# Shaping a nanobody interface with NADPH-dependent 7-cyano-7-deazaguanine reductase

This site on NADPH-dependent 7-cyano-7-deazaguanine reductase mixes acidic, basic and nonpolar side chains on a largely helical surface. A binder has to cover the greasy parts while offering partners to the polar groups it cuts off from water. No experiments inform this account: all structures and binding effects are computational predictions.

Target sequence: MGSEENRSLVTVPNPEPDCRYTVTFRYSEFTALYPTTFEPVFATVSIRYVPGETCLETVSLKRYLGTFRNETMFYEGLVNRILDDLVSACKPREMDVTGAFTVRGGIESSVSARYLSGGSDD

Starting nanobody (VHH): EVQLVESGGGQVETGGSLRLSCQASGSTFSEYDMAWFRQRPGKEREFVATIGAKTGLATYGSSVKGRFTISRDNAKSTVYLQMNSLKPEDTAVYYCYAQKPGGFSWGQGTQVTVSS

A model of the two together, with the target as the first chain:
């Protein structure tokens, strides 16, 4: 329970809540364990979002992404967990999470997931 | 720590439908991302669909998008996979999967066979 709570994300008030703007964060040191081999996998994780009331605080976001280093998840699971956690934490107007995983066996893998807040722009 | 039991597999003709269920045992079901994976004959286990614990966002593998629907009922500790417009290529053992920080669990699988 306590170690899992170290994944807590900190948010700060959006300084411009009436302005529609994009925040981009790129974390090139992402690593986790691949389920079938337990070998480390490496990725650049890119996060793009349009803030609502709050923005993700950068130090906690970096710490949060680092906590995956010993997690065993498929690529799609990693990306969807990150999207689910970040959307829950900062409730953005929209968010994209992309994992660009290092080439293995001549194949480069990229997984993307997207969230749009329902009906808020209509 | 969570135990998963799949049901609803069976044999169906091309174009048919099946609904898979996965019953979870555990008071923490609502904390888990739930997913379905499948293993086709002679192939490695592949991603089918996932549904997030917090927001309920669903994501699908490209080969099933538009035909399969994942859903969850936290009150019943159950995740579902509605499979429509089934093709022989969908023949596989389907596995329920649950994950959260610090842990994951697999079901033992249920066989789906689509005859041509």

Numbering runs sequentially along each chain, without an antibody scheme. At the start, the binder's CDR2 lies along the target helix carrying N80 and D84, CDR1 contributes a salt bridge from D33 to target R81, and CDR3 meets the region around target E71 and M73. Each design is made from, and compared with, the current lead, initially the starting nanobody.

## T55→R/L57→I

With T55→R/L57→I in CDR2, predicted affinity falls sharply. Binder T55 originally hydrogen-bonds to target D84 through both backbone and side chain, while binder L57 rests against target L83 and Y115. The variant cannot be placed reliably. Losing the threonine hydroxyl may matter, but this design cannot separate the edits.

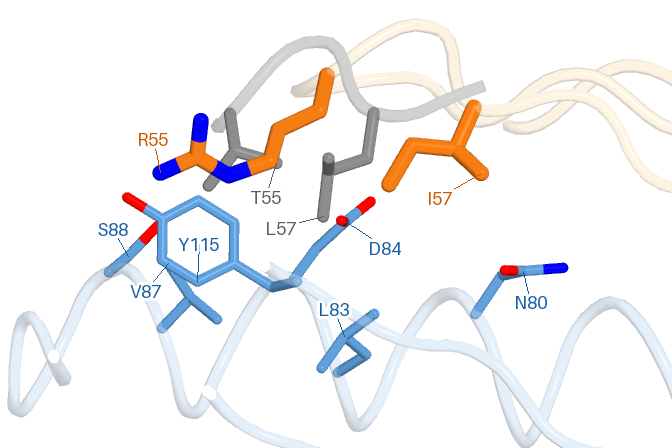
T55→R/L57→I near target L83, D84, V87 and Y115, with old side chains gray, new ones orange and target residues blue. Throughout, dashed lines are the polar contacts of just the one model drawn; the text follows the consensus of the predictions, so the two can differ.

## G52→D

G52→D in CDR2 ranks far worse. The glycine only grazes target D84, and the aspartate version has no dependable binding pose. A side chain may not fit here, and an acidic one could also repel that target aspartate.

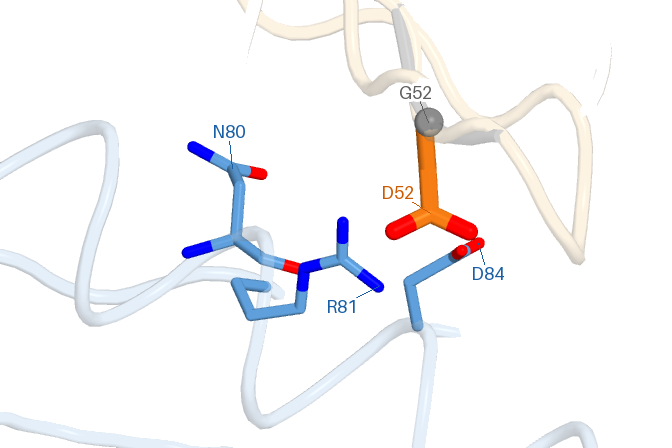
G52→D laid onto the current lead's pose, beside target N80, R81 and D84.

## G102→Y

In CDR3, G102→Y is computed to be strongly unfavorable. The glycine backbone hydrogen-bonds to target E71, whereas the tyrosine variant's placement is uncertain. The large ring may disturb the loop's approach.

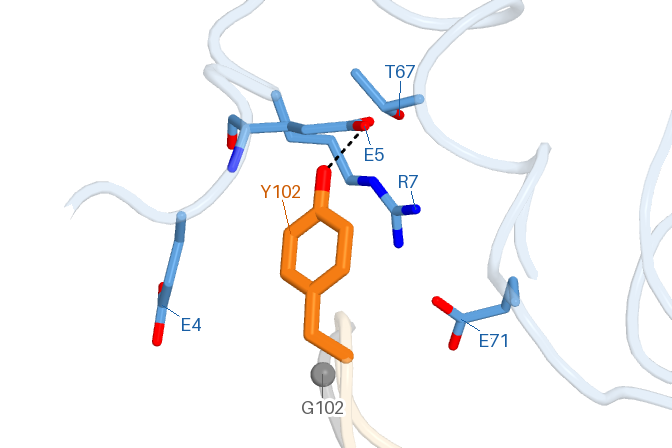
G102→Y with target R7, T67 and E71.

## A53→P/P101→F

The pair A53→P/P101→F ranks better and becomes the current lead. In CDR3, P101 touches target R7 and R81; phenylalanine keeps these and extends to target F68, E71 and M73. An aromatic ring suits such nonpolar neighbors and the hydrocarbon stems of charged residues.

In CDR2, proline lacks an amide hydrogen and gives up alanine's backbone hydrogen bond to target D84. Elsewhere, binder L57 gains a backbone bond to target N80. The wider CDR3 packing plausibly explains the gain, although the edits are not separated here.

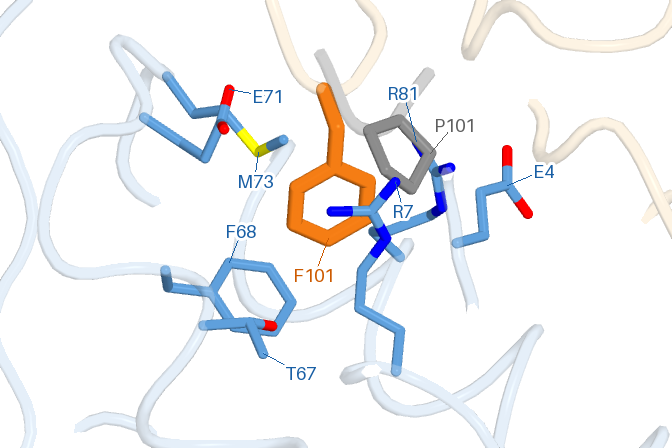
P101→F among target R7, F68, E71, M73 and R81.

## G52→R

Predicted binding is greatly reduced by G52→R. The CDR2 glycine sits just within reach of target N80 and D84, and arginine leaves no convincing complex. Since both charges fare badly, limited space or a need for glycine's flexibility is a likelier cause than charge.

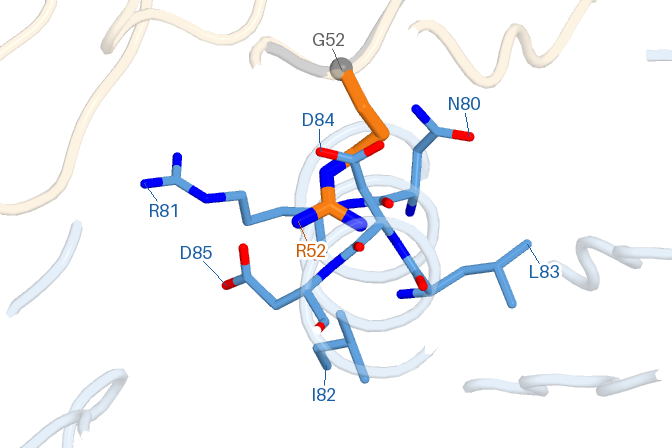
G52→R superimposed on the current lead's pose, with target N80, R81, D84 and D85.

## K100→V

K100→V in CDR3 underperforms badly in silico. Lysine brushes target E71, M73 and R81; valine brushes only R81, while binder T55 gains contact with target V87. These small shifts do not explain so large a loss, which may involve loop shape or the missing charge.

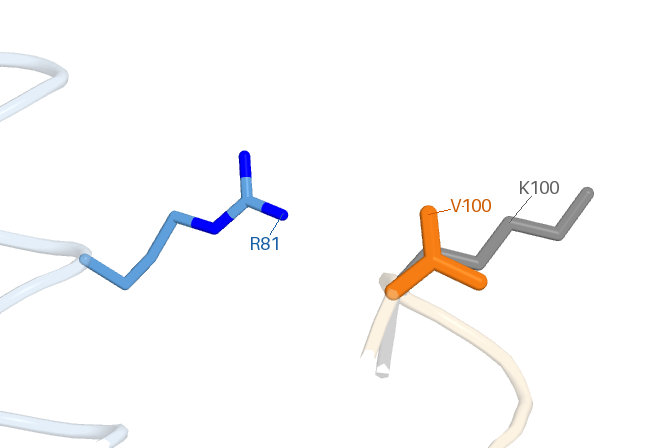
K100→V beside target R81.

## G102→Y alongside F101

Made next to binder F101, G102→Y again ranks far worse. Glycine's backbone bond to target E71 gives way to an uncertain pose. The repeat suggests that tyrosine is a poor fit whether proline or phenylalanine precedes it.

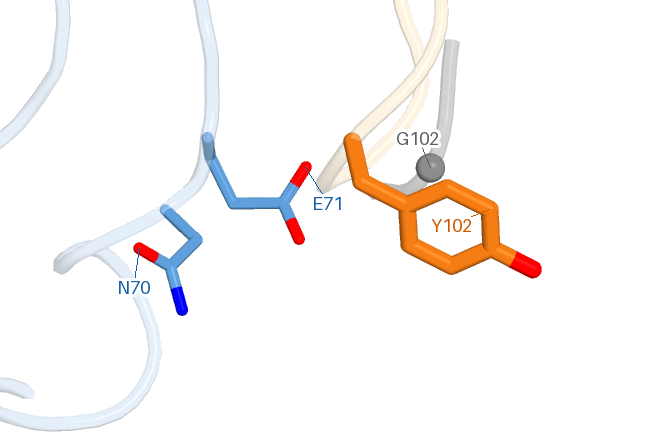
G102→Y overlaid on the current lead's pose, near target N70 and E71.

## L57→I

Predicted affinity rises with L57→I alone, and the edit is carried forward. Both versions of this CDR2 residue lie against target L83, V87 and Y115 and make a backbone hydrogen bond to target N80. The unchanged contacts do not explain the gain, though isoleucine's branching may fit this nonpolar patch better. T55→R now looks the likelier cause of the earlier paired loss, albeit in a different background.

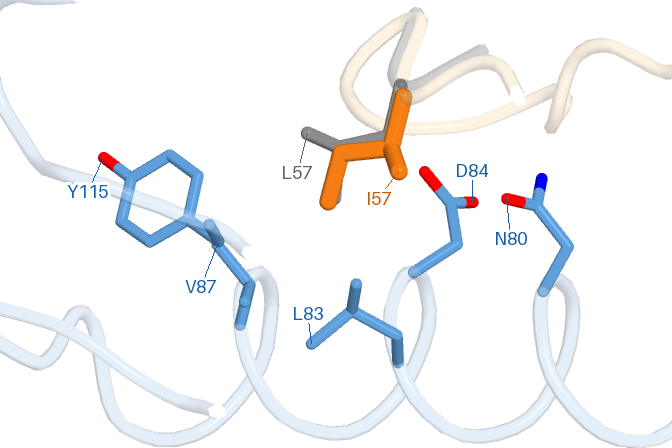
L57→I with target N80, L83, V87 and Y115.

## P53→A

The reversion P53→A leaves predicted binding essentially unchanged, so the current lead keeps proline. Alanine restores the CDR2 backbone bond to target D84, but like charges also draw close: binder D33 to target D84, and binder K54 to target R81. These effects may cancel. The result points to P101→F as the source of the earlier paired gain.

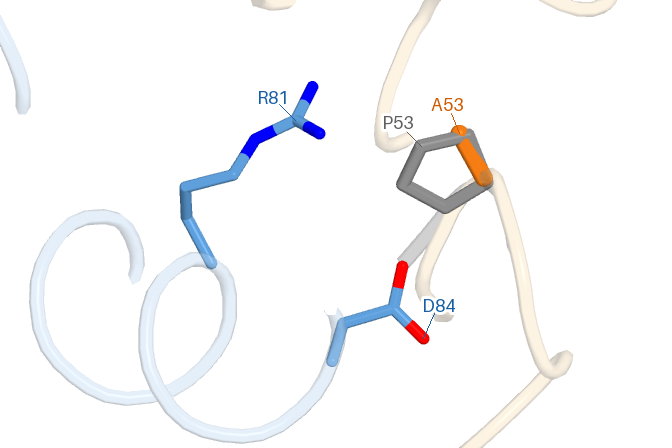
P53→A beside target R81 and D84.

## T50→R/Q99→F

T50→R/Q99→F is computed to be highly unfavorable. In the current lead, T50 in CDR2 contacts target N80, and Q99 in CDR3 contacts target M73. With both enlarged, no trustworthy pose emerges. Crowding is plausible, but either edit could be responsible.

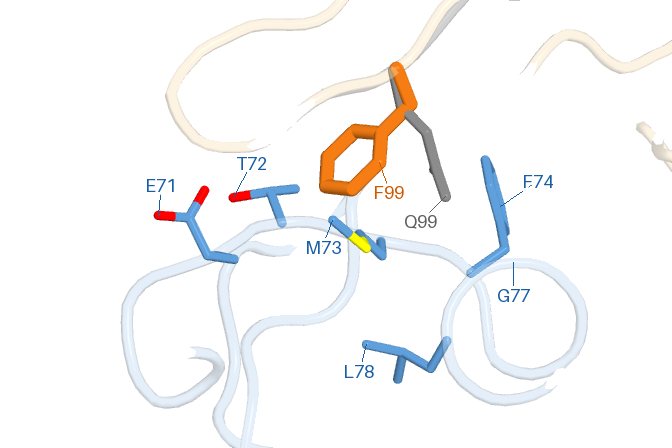
Q99→F laid onto the current lead's pose, near target M73, F74 and G77.

## K54→R

K54→R in CDR2 makes predicted affinity fall steeply. Lysine forms a salt bridge with target D85, touches target S88 and bonds through its backbone to target D84. Arginine pairs with both aspartates, but loses the backbone bond and serine contact and approaches the positive target R81. Binder T55 and I57 also lose their contacts with target S88 and V87, respectively. The added salt bridge apparently cannot pay for a less well seated loop.

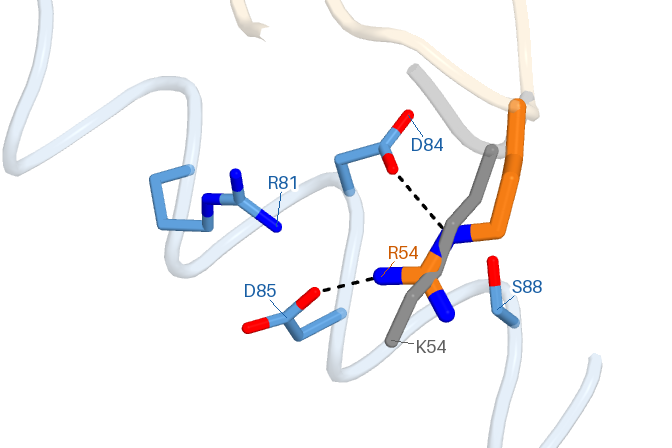
K54→R among target R81, D84, D85 and S88.

## T59→L

T59→L outperforms the current lead in silico and is kept. This CDR2 position trades threonine's hydrogen bond to target N80 for leucine's packing against target E76, N80 and A113. A hydrogen bond can be worth little when water offers a substitute, so the broader coverage probably outweighs its loss.

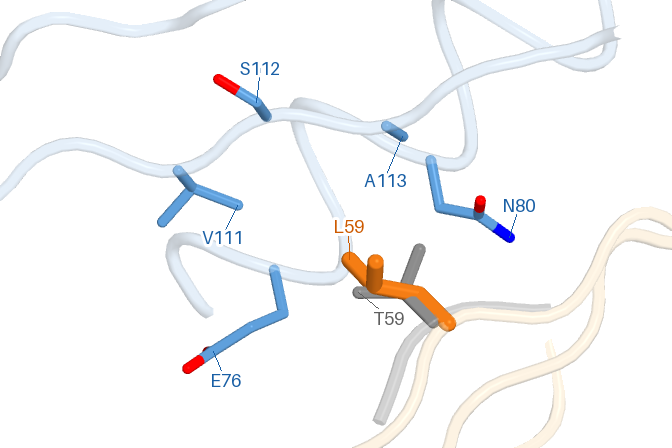
T59→L with target E76, N80 and A113.

## Y97→K

Y97→K, at the base of CDR3, ranks much worse. Tyrosine lies against target F74, and the lysine variant has no reliable placement. The edit likely replaces useful aromatic packing with a charge that is costly to bury.

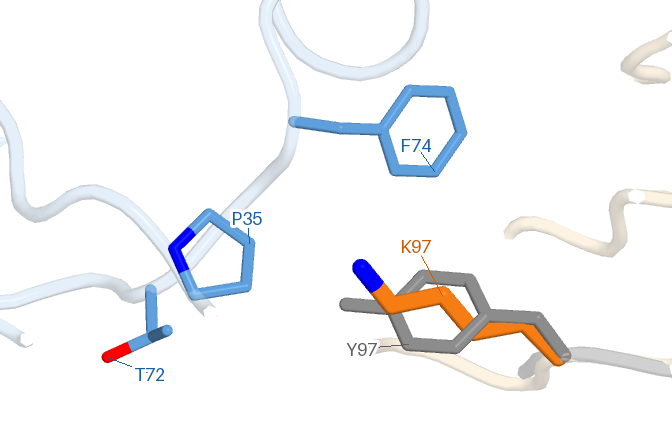
Y97→K superimposed on the current lead's pose, near target P35, T72 and F74.

## P53→R

Predicted binding is improved by P53→R, which joins the current lead. Proline hardly reaches target R81 and D84; arginine lies against the former and restores the CDR2 backbone bond to the latter. Binder Q99 gains a hydrogen bond to the backbone of target G77, while binder E31 loses its backbone bond to target R81.

Alanine also bonds to target D84 without ranking better, so arginine's added packing may be the difference. Arginines can stack despite their like charges, especially with acidic groups nearby.

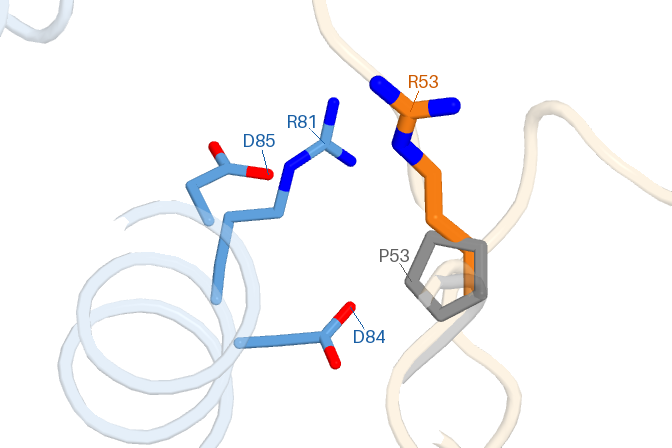
P53→R beside target R81, D84 and D85.

## D33→H

With D33→H in CDR1, predicted affinity falls a long way. Aspartate nestles against target R81 in a salt bridge, and histidine yields no credible pose. That charge pair appears to be worth more than any relief from repulsion by nearby target D84.

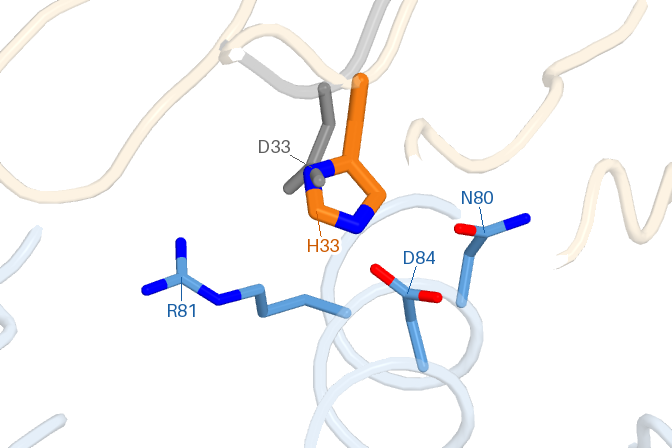
D33→H with target N80, R81 and D84.

## G102→R

G102→R underperforms by a wide margin in silico. Arginine could in principle pair with target E71, the partner of glycine's backbone, but the complex cannot be modelled with confidence. As with tyrosine, bulk in this part of CDR3 may be the obstacle.

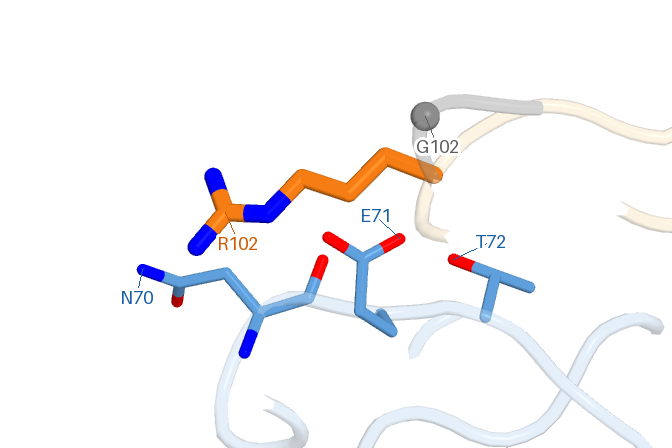
G102→R overlaid on the current lead's pose, near target N70, E71 and T72.

## G56→L/F101→W

G56→L/F101→W ranks about the same and is not adopted. In CDR2, leucine only skims target D84, as glycine does. In CDR3, tryptophan keeps most of phenylalanine's neighbors, exchanging target T67 for Y64. The extra bulk seems tolerated without benefit, though opposing effects could be hidden.

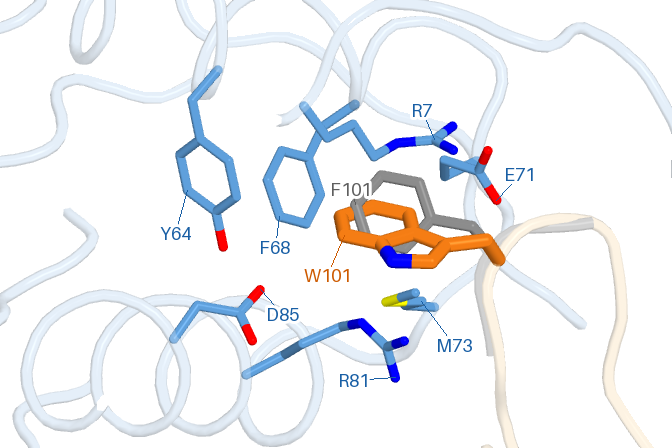
F101→W among target R7, Y64, F68, M73 and R81.

## F101→L/G102→N

After F101→L/G102→N in CDR3, predicted binding is about unchanged, and the current lead stands. Leucine retains target R7, E71 and R81 but loses T67, F68 and M73. Asparagine preserves the backbone bond to target E71, and binder Q99 moves its hydrogen bond from the backbone of target G77 to that of T72. Glycine is therefore not essential at binder position 102, at least beside leucine.

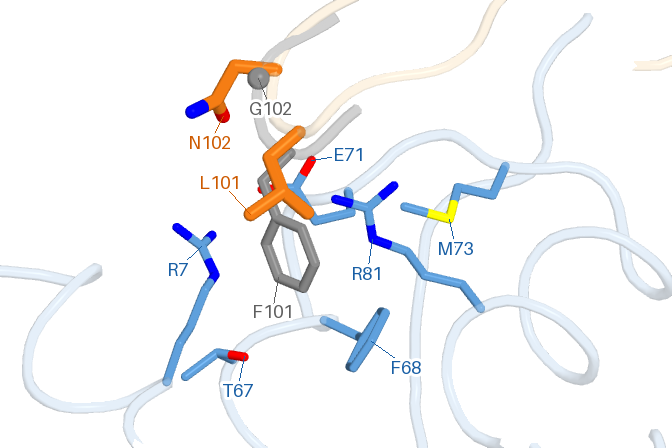
F101→L/G102→N with target R7, F68, E71, M73 and R81.

## The resulting nanobody

The best design overall carries A53→R/L57→I/T59→L/P101→F. It ranks far better than the start, and its interface is predicted with confidence.

Final sequence: EVQLVESGGGQVETGGSLRLSCQASGSTFSEYDMAWFRQRPGKEREFVATIGRKTGIALYGSSVKGRFTISRDNAKSTVYLQMNSLKPEDTAVYYCYAQKFGGFSWGQGTQVTVSS

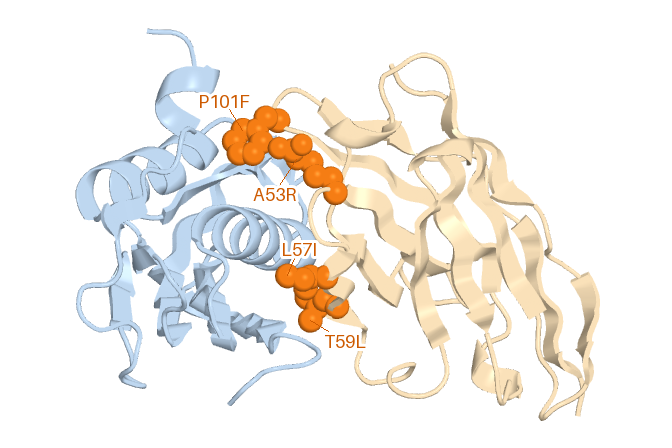
The final complex, with the target pale blue, the binder pale orange and side chains that differ from the start as orange spheres.

## What this target wants from a binder

The predictions favor broader packing around preserved polar anchors. Those anchors are binder D33, paired with target R81; binder K54, paired with target D85; and the binder's T55 hydroxyl and backbone at 53 to 55, bonded to target D84. Arginine is preferred at binder position 53, where it lies against target R81.

For packing, they favor isoleucine at 57 against target L83, V87 and Y115, and leucine at 59 against target E76, N80 and A113. Binder position 101 suits a sizeable hydrophobic residue near target R7 and R81: phenylalanine serves, with tryptophan and leucine comparable in paired edits. Binder aromatics F37 and Y97 cover target F74.

The predictions disfavor charged replacements for binder G52, bulky tyrosine or arginine at 102, and the edits D33→H, Y97→K and K100→V. Enlarging binder T55, or T50 and Q99 together, is suspect on the evidence of paired edits. Even the conservative K54→R is computed to be costly, which suggests that a new salt bridge is not worth disturbing the fit of CDR2 against this helix.